Designing a minibinder for adenylate kinase

The target is adenylate kinase from Aerococcaceae.

Target sequence: MNILLMGLPGAGKGTQSEQIARDYEIVHISTGDIFRQAIKDETPLGLEAKAYTDRGDLVPDDVTNGLVRERLSQDDVKARGFMLDGYPRTKVQAEALEENLETLNTQIDAVILIDVDAEVLKGRLSGRIICRDCGATYHKIYNPPQEDGVCDNCGSHDFYQREDDKPERVAHRINLQMESIRPILDYYNQRGLLHKINGEQSIEEVYREIRTILEK

Starting binder sequence: NRREVIALFMKLFLYYDEMTDEEIYDLLEEIAEEAGMDEEEYEELRDIFDYYDSSDLKEMFDEGFEELMTLEGGDDIDDLKDFLFFMPFFI

Folding the sequences together gives this model.
């Protein structure tokens, strides 16, 4: 069984991928795992990728696509299938993946999007607040003050956000991520492979919907 | 400078399995400093990261590598500073 798992940052992909890989005995493959293995094994593409990353360059698509091809050709993937996380991230990569899978005489069986409302994500990513009077730092989600709007340290009601935490910058980054993923979603949707799941549910409810898709 | 920060991220994301927790946090501090974080910003980042155990950090670094590979070529360093604050949301 060959699966793509997709979602914006903060959508909960990591939690779901761990359970899917365990329960279905699928090889969970991240791009990082591919690079680390190839570099450790000193393969020609691994050494090429290492040269880029050592000097702070991003690795070109043709090197990344080649590394993915080499990983998907291994015996564990052939025996158990794969779940790719974080690849493809462009339409060019999606097309390269399709070609590689045809060469391997296999295919993508499902593309699962864990879909979270952009407004929910923006709230989570822009949550840092600082007490203006004493400098105590909080996070609206991860480390809120015990009483809403009241500093635990000095009792002040005067909070502010740093400029880099402002909702406009967060919204811009989320929009960039959404725009980058949309062509890939359209690619797989047109092929009847895309399944959208509401990611604002509990972990158990999201996983239950995933199982329903995979057991059809 | 941007390249130097990216190289430090790559070192973290590709080699964290060979590092102690102390080495990981020392490298995170070096990345933050090279990305232009002031002391207050770094204290905020550290407070956020302290909520996570080693297993969470590993997952965060794996997702971080994938996101780093999508960055467009280079304007300023603020994108890399923002990247540090976004990492906890990858999980």
């Amino acid at each position: 069984m060959n699966i793509l798992l997709m979602g914006l940052p903060g959508a909960g992909k990591g939690t779901q991928s761990e359970q899917i890989a365990r329960d279905y005995e699928i090889v969970h493959i991240s791009t990082g795992d591919i690079f680390r293995q190839a570099i450790k094994d000193e393969t020609p593409l691994g050494l090429e990728a290492k040269a880029y990353t050592d000097r702070g360059d991003l690795v070109p698509d043709d090197v990344t696509n080649g590394l993915v091809r080499e990983r998907l050709s291994q015996d564990d993937v052939k025996a158990r299938g794969f779940m790719l996380d974080g690849y493809p991230r462009t339409k060019v990569q999606a097309e390269a993946l399709e070609e590689n899978l045809e060469t391997l005489n296999t295919q993508i069986d499902a593309v699962i999007l864990i879909d979270v409302d952009a407004e929910v994500l923006k709230g989570r990513l822009s949550g840092r607040i600082i007490c203006r009077d004493c400098g105590a730092t909080y996070h609206k989600i991860y480390n809120p003050p015990q009483e809403d709007g009241v500093c635990d340290n000095c009792g002040s009601h005067d909070f502010y956000q740093r400029e880099d935490d402002k909702p406009e910058r967060v919204a811009h980054r989320i929009n960039l991520q959404m725009e980058s993923i949309r062509p890939i979603l359209d690619y797989y949707n047109q092929r009847g492979l895309l399944h959208k799941i509401n990611g604002e549910q509990s972990i158990e409810e999201v996983y239950r919907e995933i199982r329903t898709i995979l057991e059809k | 400078n941007r390249r130097e920060v990216i190289a430090l991220f790559m070192k973290l994301f590709l080699y964290y399995d060979e590092m102690t927790d102390e080495e990981i946090y020392d490298l995170l501090e070096e990345i933050a400093e090279e990305a232009g974080m002031d002391e207050e910003e770094y204290e905020e980042l550290r407070d956020i990261f302290d909520y996570y155990d080693s297993s969470d950090l590993k997952e965060m670094f794996d997702e971080g590598f994938e996101e780093l590979m999508t960055l467009e070529g280079g304007d300023d360093i603020d994108d890399l500073k923002d990247f540090l604050f976004f990492m906890p949301f990858f999980i």

Every structure and binding outcome described here is a computer prediction, not a measurement.

Q: What does E44->S/F65->H/E66->M do to the starting binder?

A: It comes out behind in the prediction, so the start remains the incumbent. S44 trades a salt bridge with target R128 for a hydrogen bond to R162. In the binder's fourth helix, H65 keeps target T31 and F35 but loses G32, while M66 removes a negative charge near target D85. The lost bridge and reduced packing may outweigh that relief.

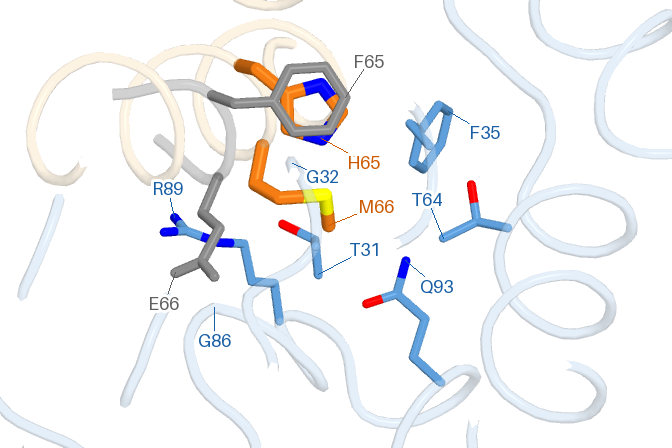
F65->H/E66->M near target T31, F35 and R89, with old side chains gray, new ones orange and target residues blue. Dashes in these pictures mark polar contacts in a single prediction; the description keeps to bonds found in a majority of the models.

Q: How does E66->A/T70->S fare?

A: The pair is expected to help, and this design becomes the incumbent. A66 rests against target G86 and R89 without the charge that sat near D85, while S70 largely withdraws from R89. Relieving repulsion with a small side chain is a plausible reason, though neither replacement is tested alone.

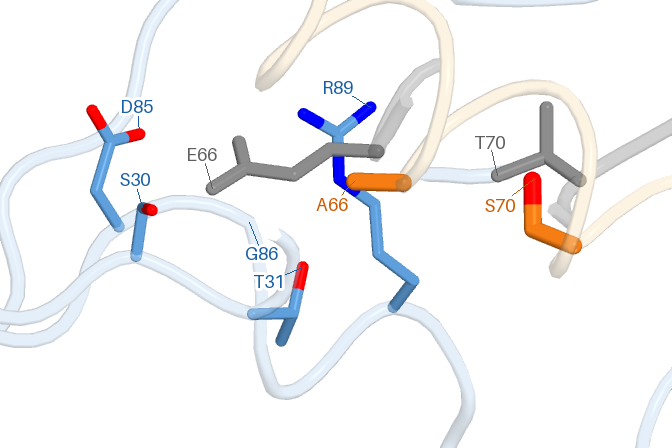
E66->A/T70->S beside target D85, G86 and R89.

Q: What about M10->N/E44->A/I91->L?

A: This design falls behind the incumbent in the prediction. N10, in the first helix, adds a hydrogen bond to the backbone of target T53, but A44 cannot keep the salt bridges with target R128 and K166. The terminal L91 makes no lasting contact. The binder also settles differently, drawing F65 off target T31 and G32, so the cause is hard to place.

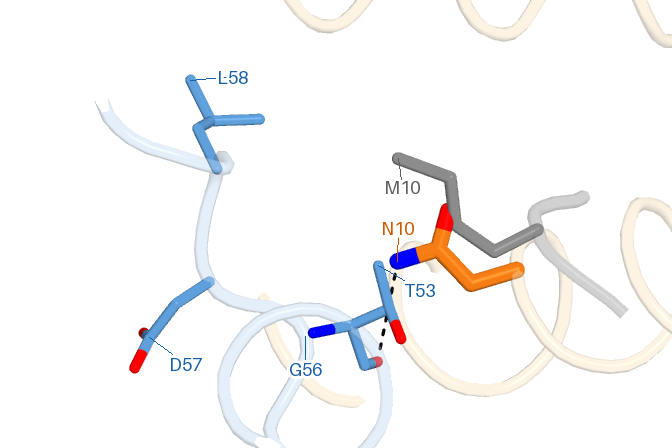
M10->N near target T53 and G56.

Q: What follows from D62->N/F89->Y?

A: The replacements are expected to hurt. In the fourth helix, N62 avoids repulsion from target D33 and hydrogen bonds to S30, D33 and R36, but gives up the salt bridge with R36. In the last helix, Y89 keeps target L125 and loses R124. Either loss could matter.

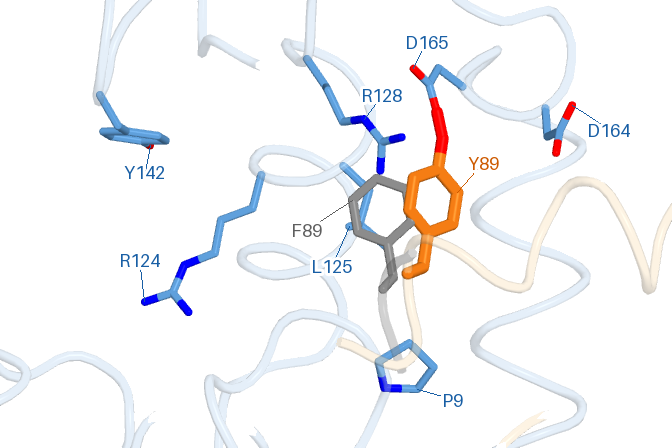
F89->Y near target R124 and L125.

Q: Where does Y16->W/M69->Q/F90->Y land?

A: It lands behind in the prediction. W16, in the loop after the first helix, leans more firmly on target R36. Q69 exchanges contact with target F35 for a hydrogen bond to the V59 backbone, and Y90 stays against target P9. Losses elsewhere may count for more: binder L14 leaves target T53, and binder E67 loses its bridge to R89.

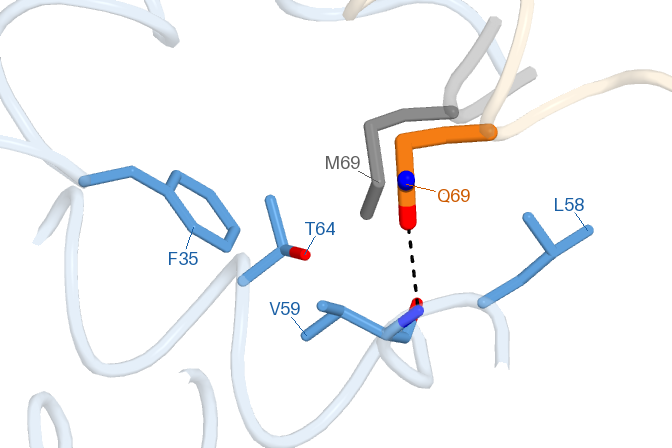
M69->Q near target F35 and V59.

Q: And M69->Q/L71->M/I91->L?

A: The prediction is about level, and the incumbent stays. Q69 again reaches the backbone of target V59, perhaps offsetting the lost F35 contact. Binder positions 71 and 91 make little contact with the target before or after.

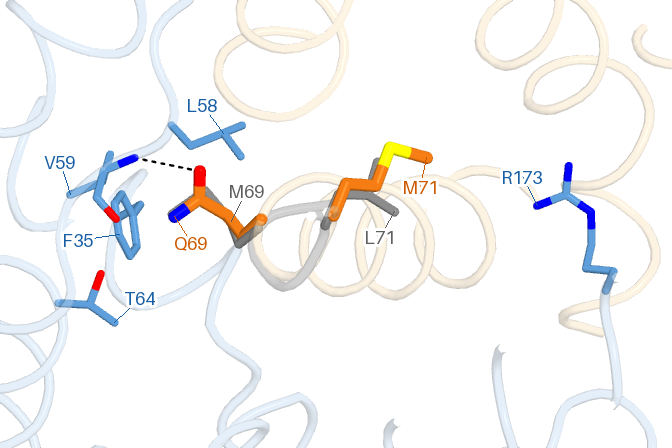
M69->Q/L71->M near target F35, L58 and V59.

Q: What is the effect of F13->E/L68->I?

A: It is expected to hurt badly, and the contacts do not explain why. Binder position 13 keeps its backbone hydrogen bond to target R36, and position 68 only grazes target L58 either way. One possibility is that these side chains support the binder's own fold, which a charge replacing an aromatic ring could disturb.

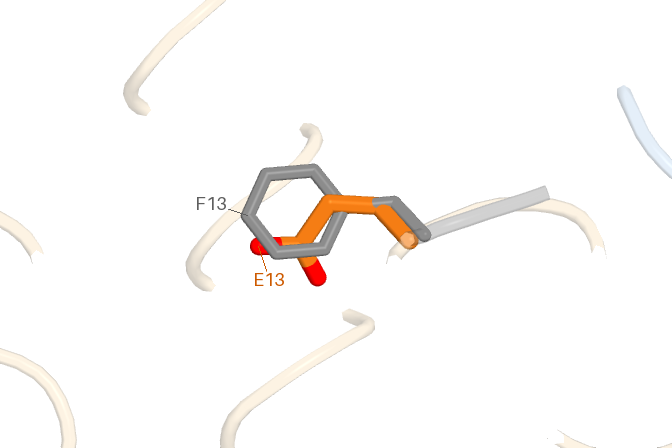
F13->E, with no target residue close enough to be drawn.

Q: How does R3->E/F86->L compare?

A: It is expected neither to help nor to hurt. E3, near the start of the first helix, loses a salt bridge with target D57 but also ends the repulsion from R55. In the last helix, L86 keeps target V170 and swaps L125 and R173 for I174. Leucine appears an adequate substitute on this partly nonpolar surface.

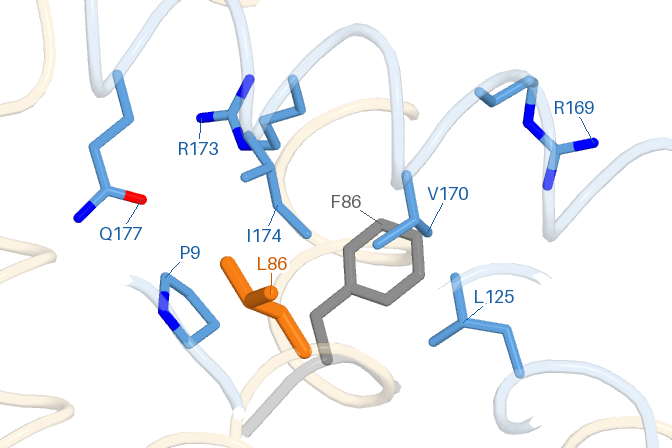
F86->L near target V170, R173 and I174.

Q: What happens with D17->Q/F89->Q?

A: The design draws roughly even in the prediction. Binder position 17 remains at the fringe of target R36. Q89 loses target R124 but still lies against L125, adding hydrogen bonds with H139 and the L125 backbone. These polar contacts may compensate for the missing ring.

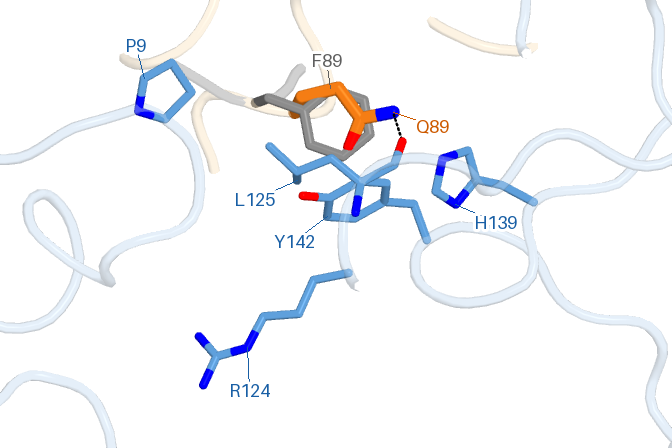
F89->Q near target L125, H139 and Y142.

Q: What does E44->D/F86->L bring?

A: There is little predicted change. In the third helix, the shorter D44 holds its salt bridge with target R128 and pairs with R162 in place of K166. L86 meets target P9, V170, R173 and I174. Both replacements preserve the side chain's character, which may be why they are tolerated.

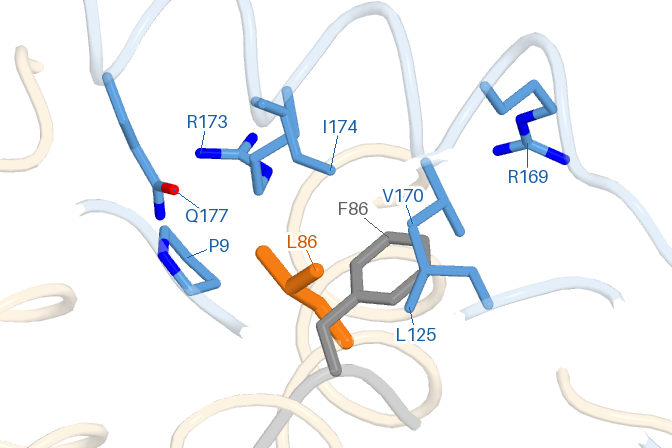
F86->L among target P9, V170, R173 and I174.

Q: How about I6->R/Y51->K?

A: The prediction puts it roughly alongside the incumbent. R6 stays against target G56 and adds a hydrogen bond to its backbone. K51, in the third helix, gives up the aromatic contact with target Y142 and only brushes the surrounding residues. Gain and loss may cancel.

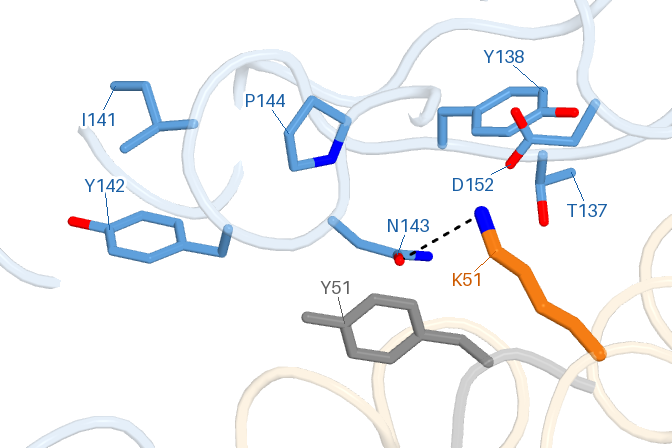
Y51->K near target Y138, Y142 and N143.

Q: What comes of A7->E/F86->D/F90->L?

A: The design comes out far behind in the prediction. E7, like the alanine before it, hardly engages the target. D86 forms a salt bridge with target R173 but abandons L125 and V170, and L90 loosens the contact with target P9. The binder moves, and its D82 loses the bridge to target R169. A charge probably suits this nonpolar patch poorly, though the other replacements may contribute.

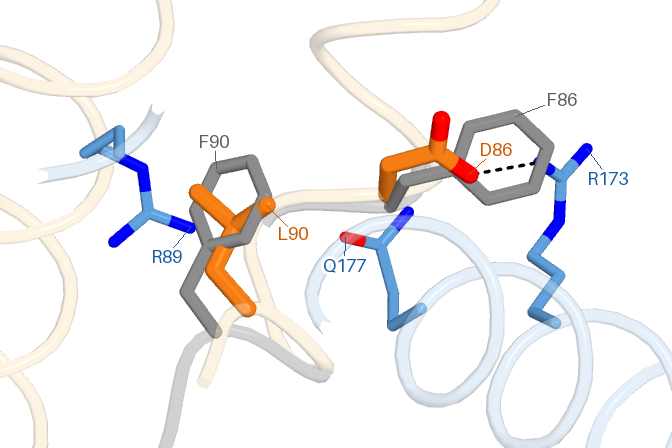
F86->D/F90->L near target R89, R173 and Q177, with the old binder laid onto the new position.

Q: What does M69->Q/L71->M/F86->M do?

A: It comes out ahead in the prediction and becomes the incumbent. Q69 trades target F35 for the V59 backbone hydrogen bond, and M71 remains peripheral. M86 lets go of target L125 but keeps V170 and R173, where a flexible nonpolar chain may fit well. The first two replacements were level when joined by I91->L, which points toward M86 without isolating it.

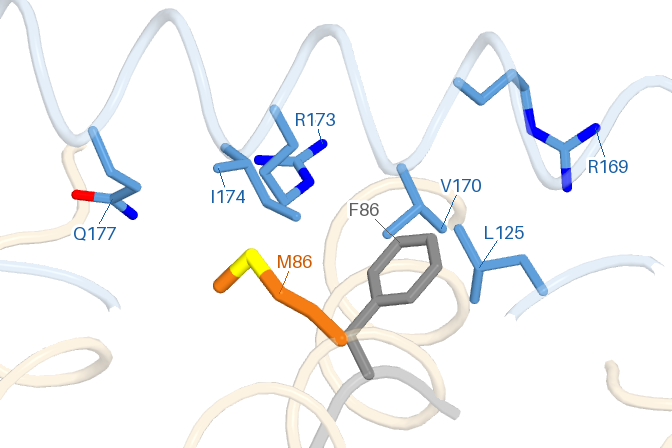
F86->M near target V170 and R173.

Q: What is the result of Y15->F/F89->G/I91->L?

A: These replacements are expected to hurt. F15 keeps the contact with target I39, and L91 stays marginal. G89 makes a backbone hydrogen bond with target G10 but has no side chain to cover L121, R124 and L125. That vacancy is a likely cost, and glycine may also loosen the binder's last helix.

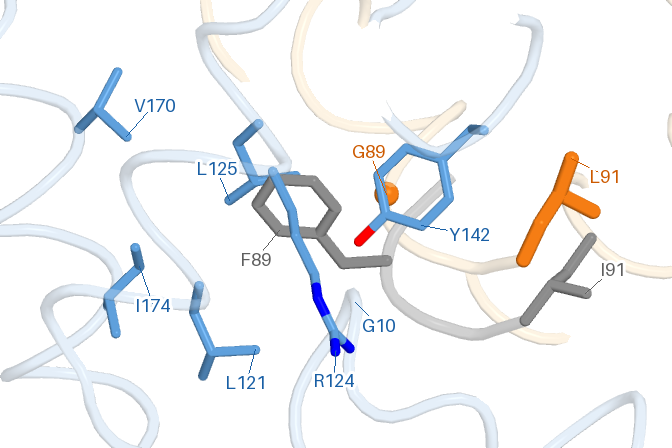
F89->G/I91->L near target G10, L121, R124 and L125.

Q: How does Y16->W/F89->G turn out?

A: The prediction places it far behind. G89 vacates the same patch, while W16 lies against target R36 as tyrosine did. Nearby, binder L14, Y15 and D17 lose their contacts with target T53, I39 and K40, respectively. The larger ring may displace its neighbours, compounding the loss at position 89.

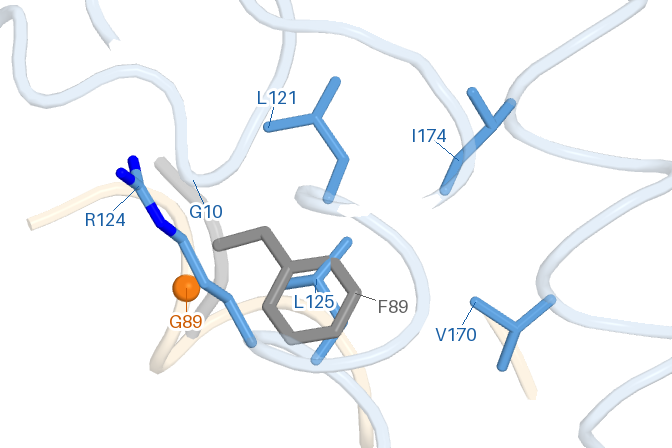
F89->G near target L121, R124 and L125.

Q: And Y16->W/F89->G/F90->Y?

A: This too is expected to hurt greatly. Y90 sits more closely against target P9, but W16 only skims target R36, and G89 again leaves its patch bare. The contacts with target T53 and K40 disappear here as well. Adding Y90 brings no evident rescue.

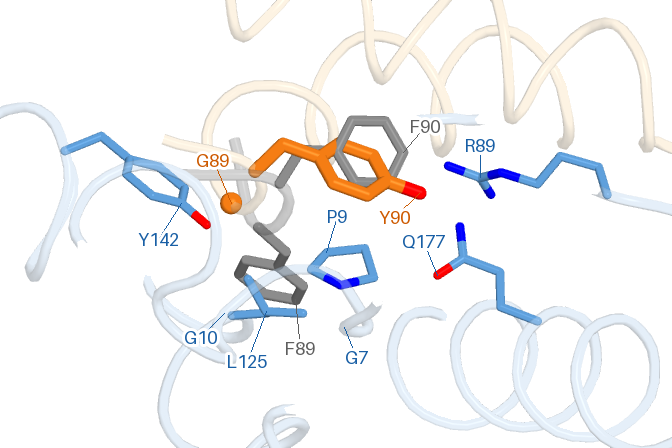
F89->G/F90->Y near target P9, G10 and L125.

The best design overall carries E66->A/M69->Q/T70->S/L71->M/F86->M. It comes out ahead of the start in the prediction, with a confidently modelled interface.

Final binder sequence: NRREVIALFMKLFLYYDEMTDEEIYDLLEEIAEEAGMDEEEYEELRDIFDYYDSSDLKEMFDEGFAELQSMEGGDDIDDLKDFLFMMPFFI

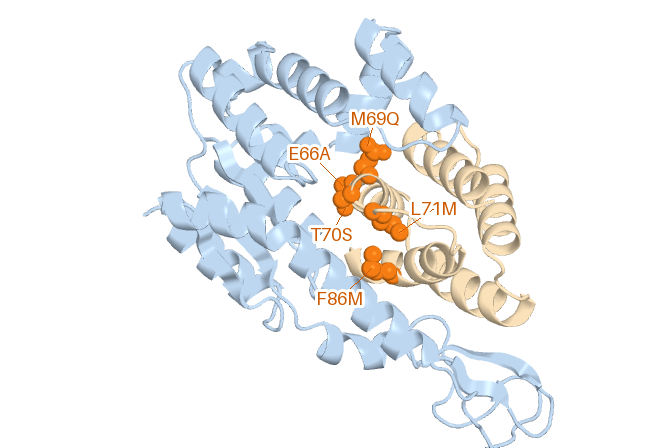
The final complex, with the target pale blue, the binder pale orange and side chains that differ from the start as orange spheres.

Because the replacements come in groups, preferences at single positions remain inferences. Along the binder's fourth helix, the predictions favor acids at 62, 63 and 67 facing target R36, K13 and R89, but a small uncharged residue at 66, near target D85. They favor keeping F65 against target T31, G32 and F35, and accept glutamine at 69 for the V59 backbone. At binder position 44, aspartate or glutamate suits the basic patch of target R128, R162 and K166.

In the last helix, the predictions favor D82 opposite target R169 and a nonpolar residue at 86 against V170 and R173, with methionine in the best design. Position 89 appears to need a side chain that reaches target L125: phenylalanine serves and glutamine is tolerated, although the tyrosine design falls behind. Around the first helix, the predictions favor keeping binder L14, Y15, Y16 and D17 against target T53, I39, R36 and K40. The choices to avoid, on this computed evidence, are glycine at 89, tryptophan at 16, removing the acid at 44, and the combinations that put an acid at 13 or 86.